Interviewer: The target is a LON peptidase substrate-binding domain-containing protein from Aliagarivorans, possibly just one domain of it: MQLPLFPLSMLLLPGGLSKLRIFEPRYQRLVSLATSSGQGFILTPATEDYELGVRCYINDFEQLEDGLLGIDICAEQRVNINNVYRDDDGLNFAECEIAPDWQWQQQTASEQLSRQLENLLAQHPCYADHPEARHLDSPGWCICRWLELLPFSNEARAHILSEDNPVVLEHLAEQLAAAITQA

The starting nanobody, numbered sequentially rather than by an antibody scheme, is: QVQLQESGGGLVQAGGSLRLSCAASGRTFLIHYMGWFRQAPGKEREFVAAVEWVEGETYNADSVKGRFTISRDNAKNTVSLQMNSLKPEDTAVYYCAATTLNSFPGGDYAYWGQGTQVTVSS

The predicted pose of the binder on its target:
């Protein structure tokens, strides 16, 4: 399938929510295309090569007080990016296919992963206003939310997104959870 | 918790320059973006500029593009706004802001400074 591509310096993983402010005309066109098609867009870390991304949907949009376009997004599936081309206005498009979901080894979310995360997300507007989008009983959902909390380099973000072994991500999330709750 | 403190505001003549600075303290390792907003009397607060904390990518509103430059110093946990070719319409209270959540530069900024006044006289 072919979708608009949005390279950004952020990490958003399946089940994640975010709010974006749209500055550039090419990305205003991305929003128009994604909403009119109903097929979403691909979000990927802003690296030189795009190998993986995440398919995102726009759940809401509004004109903000400063006149910029605001959008609420949700991430659903990781996607393999097979080909990228660029239109005259600089908007990229990607040929992509759905990548396999991570097969998490943890069967239940630990108290540290779930309760500490709940306390942090209570201050996050996207999650505070949408309790139905929080899956604190799902270890995979919690792991992904912990991996999103610290800022990484775009290279590190791409490595996390492309990691095939979910045990590596489980361990990283537990290390991050321990570090953040101690600090 | 992240605390923000602005400095560098003041009175300047049109065509002049000012440099604003903002120091972050507290749980600064959670910062994803820092930026500047401004609010003129009787107007809504508007986005001015932002910088992504790790990669250093910058974003500017069209109204200040080419005149204002945002920069960061990760070692000092500071962000600066160099304002050149100032115009009377740049007169506003300038607020430093930070995200600690996974939001791209125009998202909801969770932490705000007290603001610093910039006045540009004709």
């Amino acid at each position: 399938m072919q979708l608009p591509l949005f390279p950004l310096s952020m990490l958003l993983l399946p089940g994640g929510l975010s709010k974006l402010r749209i500055f550039e005309p090419r990305y205003q066109r991305l929003v128009s295309l994604a909403t009119s098609s109903g097929q979403g867009f691909i979000l990927t870390p802003a690296t030189e090569d795009y190998e993986l991304g995440v398919r995102c949907y726009i759940n809401d949009f509004e004109q903000l007080e400063d006149g910029l376009l605001g959008i609420d997004i949700c991430a659903e599936q990781r996607v393999n990016i097979n080909n990228v081309y660029r239109d005259d206005d600089g908007l990229n498009f990607a040929e992509c296919e759905i990548a396999p979901d991570w097969q998490w080894q943890q069967q239940t979310a630990s108290e540290q992963l779930s309760r500490q995360l709940e306390n942090l997300l209570a201050q996050h507007p996207c999650y505070a206003d949408h309790p139905e989008a929080r899956h604190l009983d799902s270890p995979g959902w919690c792991i992904c939310r912990w991996l999103e909390l610290l800022p990484f380099s775009n290279e590190a973000r791409a490595h996390i997104l492309s990691e095939d072994n979910p045990v590596v991500l489980e361990h990283l999330a537990e290390q991050l959870a321990a570090a953040i709750t101690q600090a | 918790q992240v605390q923000l403190q602005e400095s560098g505001g003041g009175l300047v003549q049109a065509g002049g320059s000012l440099r604003l600075s903002c120091a972050a303290s507290g749980r600064t390792f959670l910062i994803h973006y820092m930026g500047w907003f401004r609010q003129a009397p009787g107007k809504e607060r508007e986005f001015v500029a932002a910088v992504e904390w790790v990669e250093g990518e910058t974003y500017n509103a069209d109204s200040v593009k080419g005149r204002f430059t945002i920069s960061r110093d990760n070692a000092k946990n500071t962000v600066s706004l160099q304002m050149n070719s100032l115009k009377p319409e740049d007169t506003a209270v300038y607020y430093c802001a930070a995200t600690t959540l996974n939001s791209f530069p125009g998202g909801d900024y969770a932490y705000w400074g007290q603001g610093t006044q910039v006045t540009v006289s004709s």

How does it sit?

Designer: CDR1 rests against target L150, P151 and I180. CDR2 meets target S9 and the stretch from P151 to R157, while CDR3 follows the target strand from S18 to R21. Framework F47 leans on target F23. All structures and binding effects here are computed estimates, untested by experiment.

Interviewer: One variant changes CDR3: L to A at position 101, S to T at 103, F to H at 104 and G to S at 107. L101 touches target H124, F104 touches target L8 and L20, and the others graze the strand. Does this undermine the binder?

Designer: No, it is predicted to build on it, and becomes the baseline. A101 reaches target H124 and P125, T103 rests on target K19, and H104 hydrogen-bonds to the backbone of target K19 and R21. The loop may fit the strand better, but no single mutation can claim the credit.

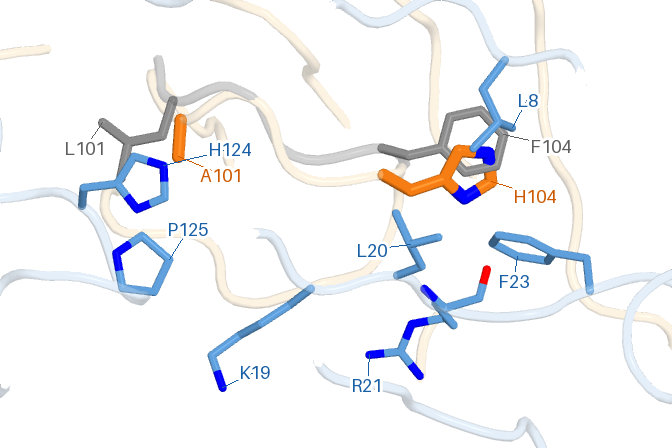
F104H and L101A near target L8, K19 to R21, F23, H124 and P125, with old side chains gray, new ones orange and target residues blue. Each close-up shows one of several predicted models, with close polar atoms joined by dashes; some don't hold up in repeat predictions, and the text doesn't count them.

Interviewer: Y to D at position 109 replaces a CDR3 residue with no stable target contact. What do you predict?

Designer: Probably stronger engagement, so it joins the baseline. D109 makes no lasting contact either, leaving the gain unexplained.

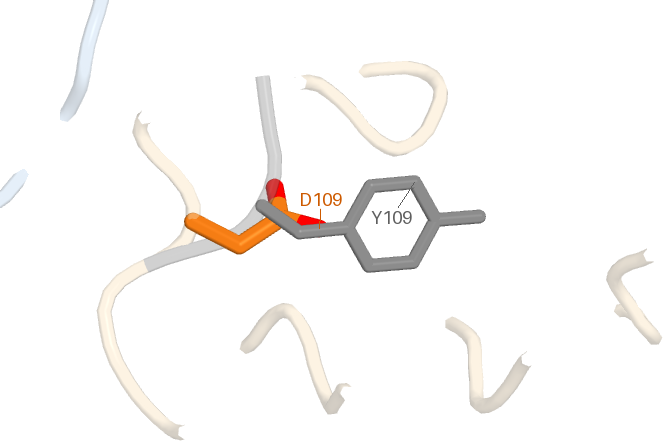
Y109D, with no target residue close enough to draw.

Interviewer: N102 in CDR3 hydrogen-bonds to target L11, S18 and H124. Would N to D at position 102 be a step backward?

Designer: Yes, predicted binding worsens sharply, and no reliable pose emerges. Aspartate cannot donate hydrogen bonds as the amide does, and its charge may be unwelcome near target E148.

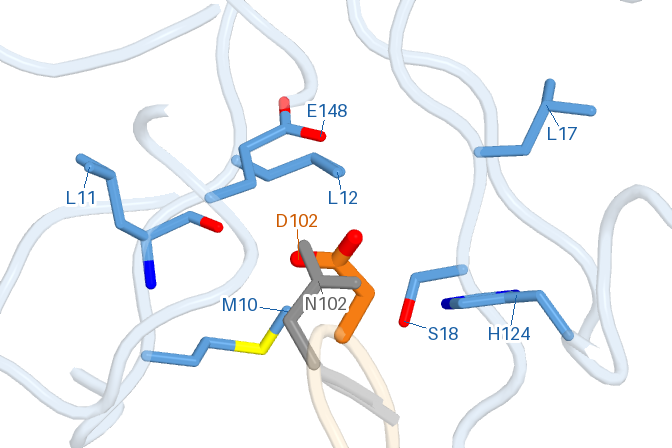
N102D near target L11, S18, H124 and E148.

Interviewer: Take F to R at position 29, Y to S at 59, N to H at 102 and S to R at 107. F29 touches target L150 and A183, Y59 touches target F23, N102 has those hydrogen bonds, and S107 skims target R21. Is the interaction reinforced?

Designer: No, likely badly undermined. R29 bonds to the target backbone, H102 to target S18, and R107 forms a salt bridge with target E65. Those gains may not repay the lost aromatic packing and the bond to target L11, though the causes are entangled.

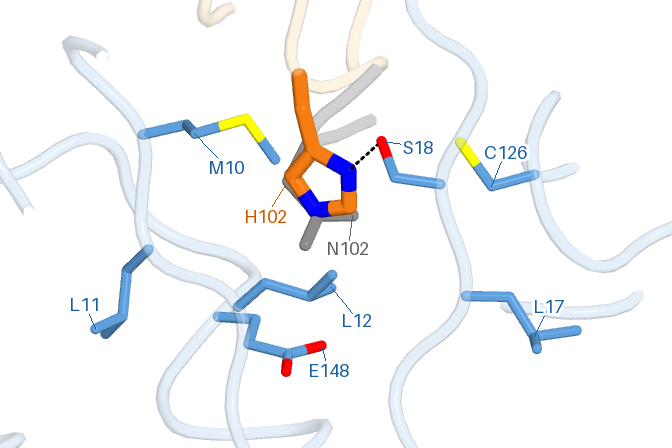
N102H near target M10, L11, S18 and E148.

Interviewer: T100 in CDR3 only brushes target L149. Does T to S at position 100 undermine the baseline?

Designer: Yes, in the prediction it does. S100 bonds to target H124, but binder N102 loses that partner and T103 slips off the target strand. Threonine's methyl group may help hold the loop in shape.

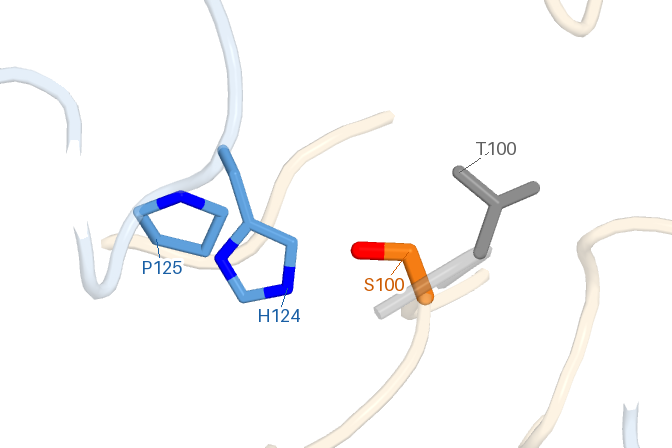
T100S near target H124 and P125.

Interviewer: H104 lies against target L8, L20 and R21, bonding to the strand's backbone. What follows from reverting H to F at position 104?

Designer: Probably no change in engagement, so histidine stays. F104 keeps the backbone pairing with target K19 and lies against L20, R21 and F23. Either ring seems to suit this spot.

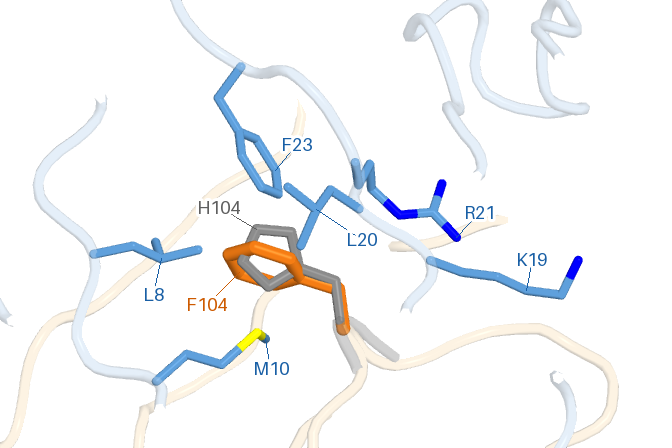
H104F near target L8, K19, L20, R21 and F23.

Interviewer: Y33 in CDR1 now only grazes target S9 and M10. Would Y to I at position 33 set the binder back?

Designer: Yes, modelled binding is much worse. I33 has no steady contact, and binder E52 loses its salt bridge to target R157. The tyrosine may support neighboring interface residues.

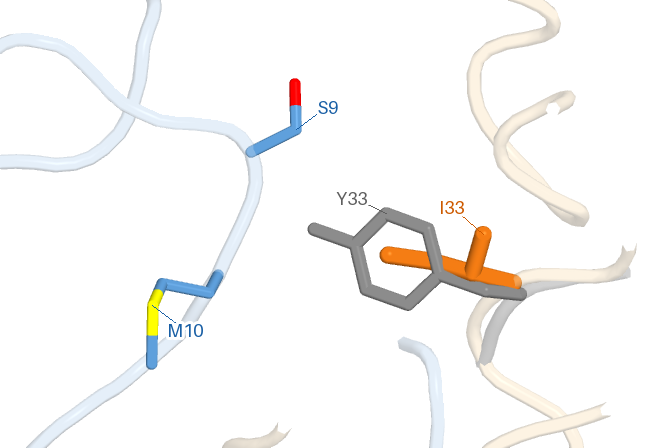
Y33I near target S9 and M10.

Interviewer: Consider F to L at position 29, L to H at 30, H to R at 104 and Y to F at 111. The old residues touch, respectively, target L150 and A183, I180, the strand, and Q123. Do these reinforce the interaction?

Designer: No, it is likely far weaker, with no trustworthy pose. Arginine beside target K19 and R21 could be repelled, and F111 lacks the hydroxyl to bond with Q123, but neither effect is isolated.

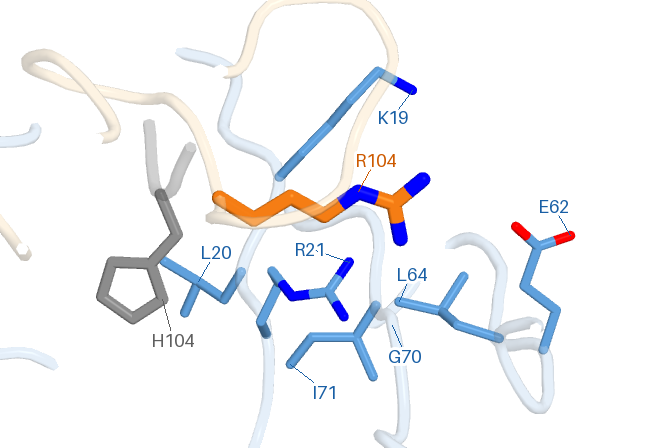
H104R near target K19, L20, R21 and E62.

Interviewer: Does F to I at position 29, alone, undermine that grip on target L150 and A183?

Designer: No, it is expected to keep pace, and the baseline stands. I29 loses A183 but keeps L150, suggesting that a hydrophobic side chain suffices without a ring.

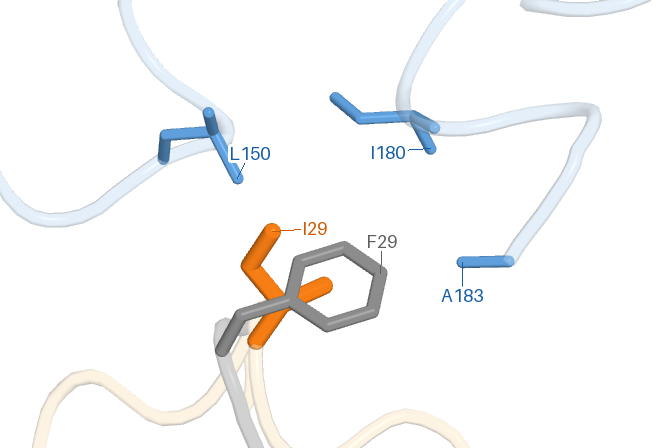
F29I near target L150, I180 and A183.

Interviewer: E57 in CDR2 hydrogen-bonds to target S9. What would E to Q at position 57 do?

Designer: Engagement probably becomes much weaker. Q57 loses the bond, and binder E55 also leaves S9. A carboxylate may accept that serine's hydrogen bond better than a neutral amide does.

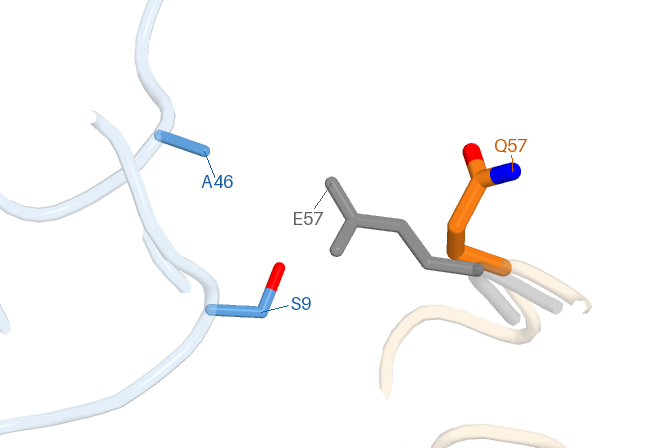
E57Q near target S9 and A46.

Interviewer: Another variant has E to N at position 52, V to L at 54, E to L at 57 and H to Q at 104. E52 pairs with target R157, V54 covers target P151 to S153, E57 bonds to target S9, and H104 holds the strand. A step backward?

Designer: Yes, a large one in the model, and the pose changes. Q104 stays on the strand, but CDR2 leaves its site, with N52 bonding to target E24. Removing the acids may release the loop, though the other mutations could contribute.

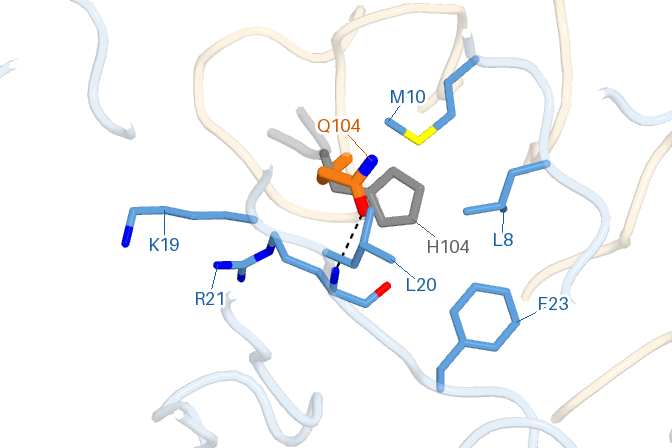
H104Q near target L8, K19, L20 and R21.

Interviewer: G106 in CDR3 has only a glancing contact with target R21. Does G to S at position 106 reinforce the interaction?

Designer: Yes, it is likely reinforced, and this becomes the baseline. S106 hardly touches R21 either, so contacts don't explain it. Replacing flexible glycine might steady the loop.

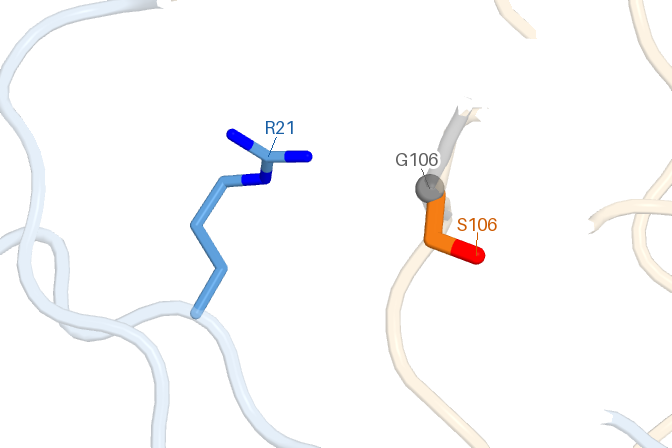
G106S near target R21.

Interviewer: E55 in CDR2 touches target S9 and bonds to the backbone of target N154. Does E to N at position 55 undermine that?

Designer: Yes, predicted binding falls steeply. N55 adds a hydrogen bond to N154 but leaves S9, and binder N102 loses target L11. Glutamate's reach, or its charge near target R157, may matter more than the extra bond.

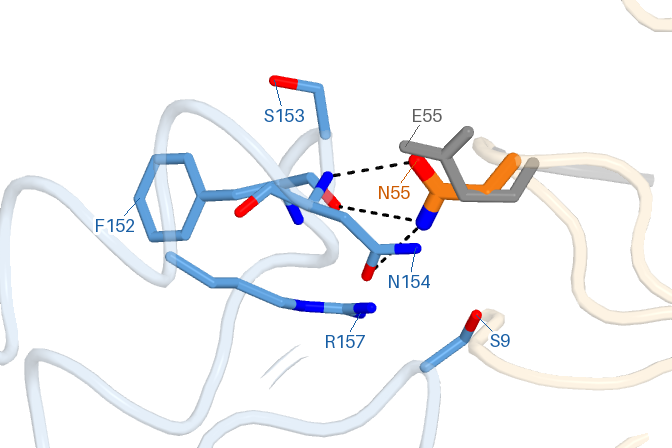
E55N near target S9, S153, N154 and R157.

Interviewer: Y111 in CDR3 hydrogen-bonds to target Q123. What do you expect from Y to W at position 111?

Designer: Probably far weaker engagement. W111 scarcely meets Q123, and CDR1 contacts loosen too. The bulkier ring presumably cannot reproduce the bond from tyrosine's hydroxyl.

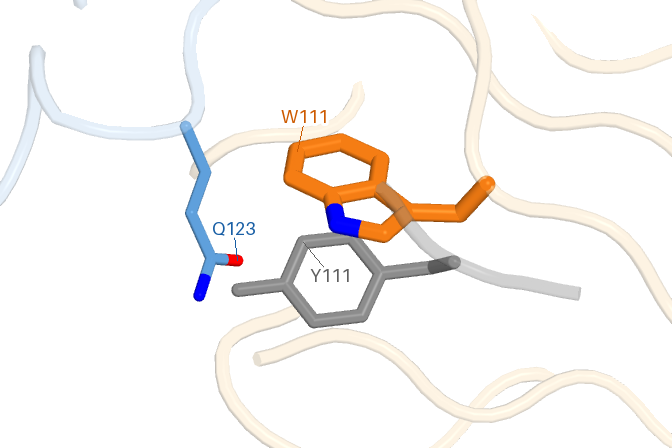
Y111W near target Q123.

Interviewer: Now take R to K at position 27, E to Q at 55, E to D at 57 and S to L at 106. R27 bonds to the backbone of target I180 and A183, the glutamates meet target S9 and N154, and S106 skims target R21. Is that a step backward?

Designer: Yes, predicted binding worsens. K27 keeps only A183, while Q55, D57 and L106 largely preserve the old contacts. Losing arginine's bond to I180 or the charge at 55 could be responsible, but the effects can't be separated.

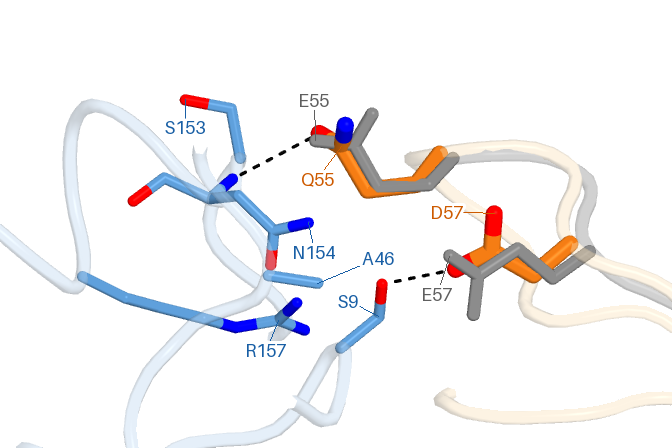
E55Q and E57D near target S9, S153, N154 and R157.

Interviewer: D108 in CDR3 just brushes target P125. Is D to Y at position 108 likely to reinforce the interaction?

Designer: No, it likely undermines it severely. Y108 grazes target E65 instead, and binder A110 loses target Q123. The bulk may rearrange the loop, though such sparse contacts settle little.

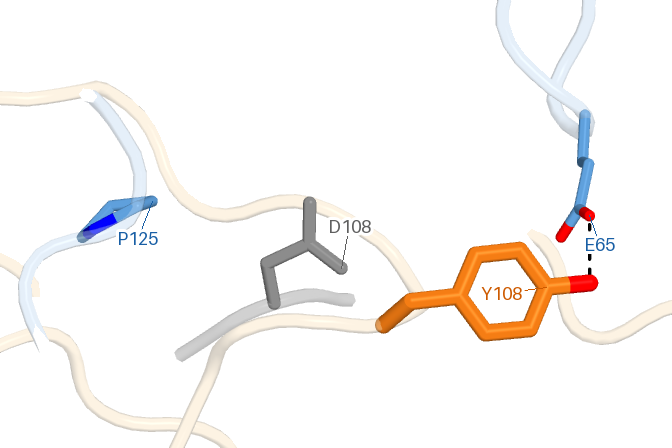
D108Y near target E65 and P125.

Interviewer: Y59 in CDR2 rests on target F23. Does Y to R at position 59 undermine the baseline?

Designer: Yes, greatly, according to the prediction. R59 still touches F23, but CDR3 loses bonds to target H124 and R21. An aromatic partner for F23 may seat the binder better.

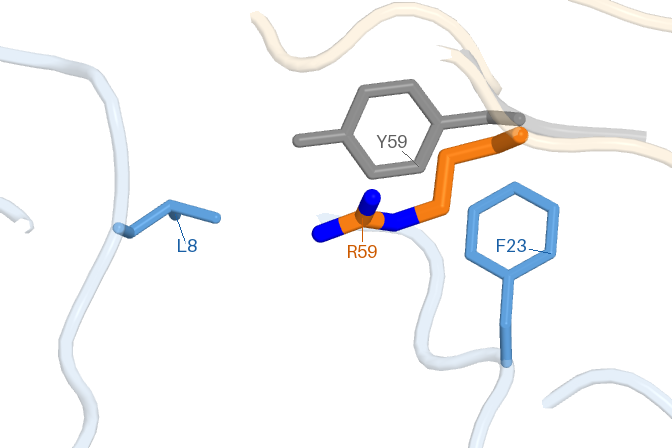
Y59R near target L8 and F23.

Interviewer: Which design is best overall?

Designer: The one carrying A101, T103, H104, S106, S107 and D109, all in CDR3. Its modelled interface is confident, and it is predicted to bind far better than the start: QVQLQESGGGLVQAGGSLRLSCAASGRTFLIHYMGWFRQAPGKEREFVAAVEWVEGETYNADSVKGRFTISRDNAKNTVSLQMNSLKPEDTAVYYCAATTANTHPSSDDAYWGQGTQVTVSS

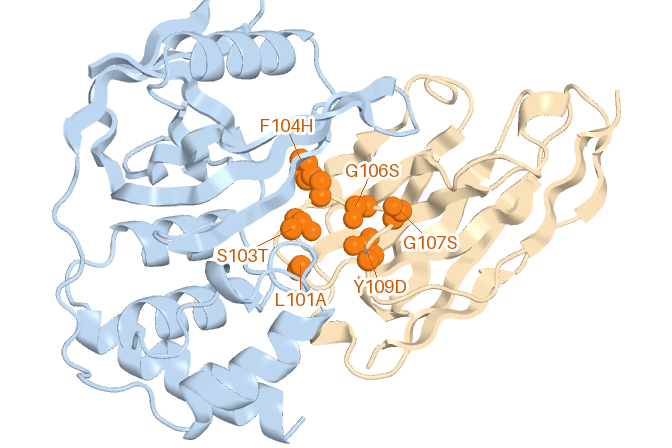
The final complex, with the target pale blue, the binder pale orange and side chains that differ from the start as orange spheres.

Interviewer: What does this target want from a binder?

Designer: The predictions favor an acidic CDR2, with E52, E55 and E57 facing target S9, N154 and R157. In CDR3 they favor asparagine at 102 for its hydrogen bonds, and histidine or phenylalanine at 104 along the target strand. Binder position 29 suits a hydrophobe against target L150, 59 a tyrosine against target F23, and 111 a tyrosine bonding to target Q123.

They also favor serine at 106 and aspartate at 109, and keeping Y33, T100 and D108, despite little direct contact. They argue against neutralizing the CDR2 acids, putting an acid at 102, enlarging 108 or 111, and gaining a new hydrogen bond at the cost of established contacts.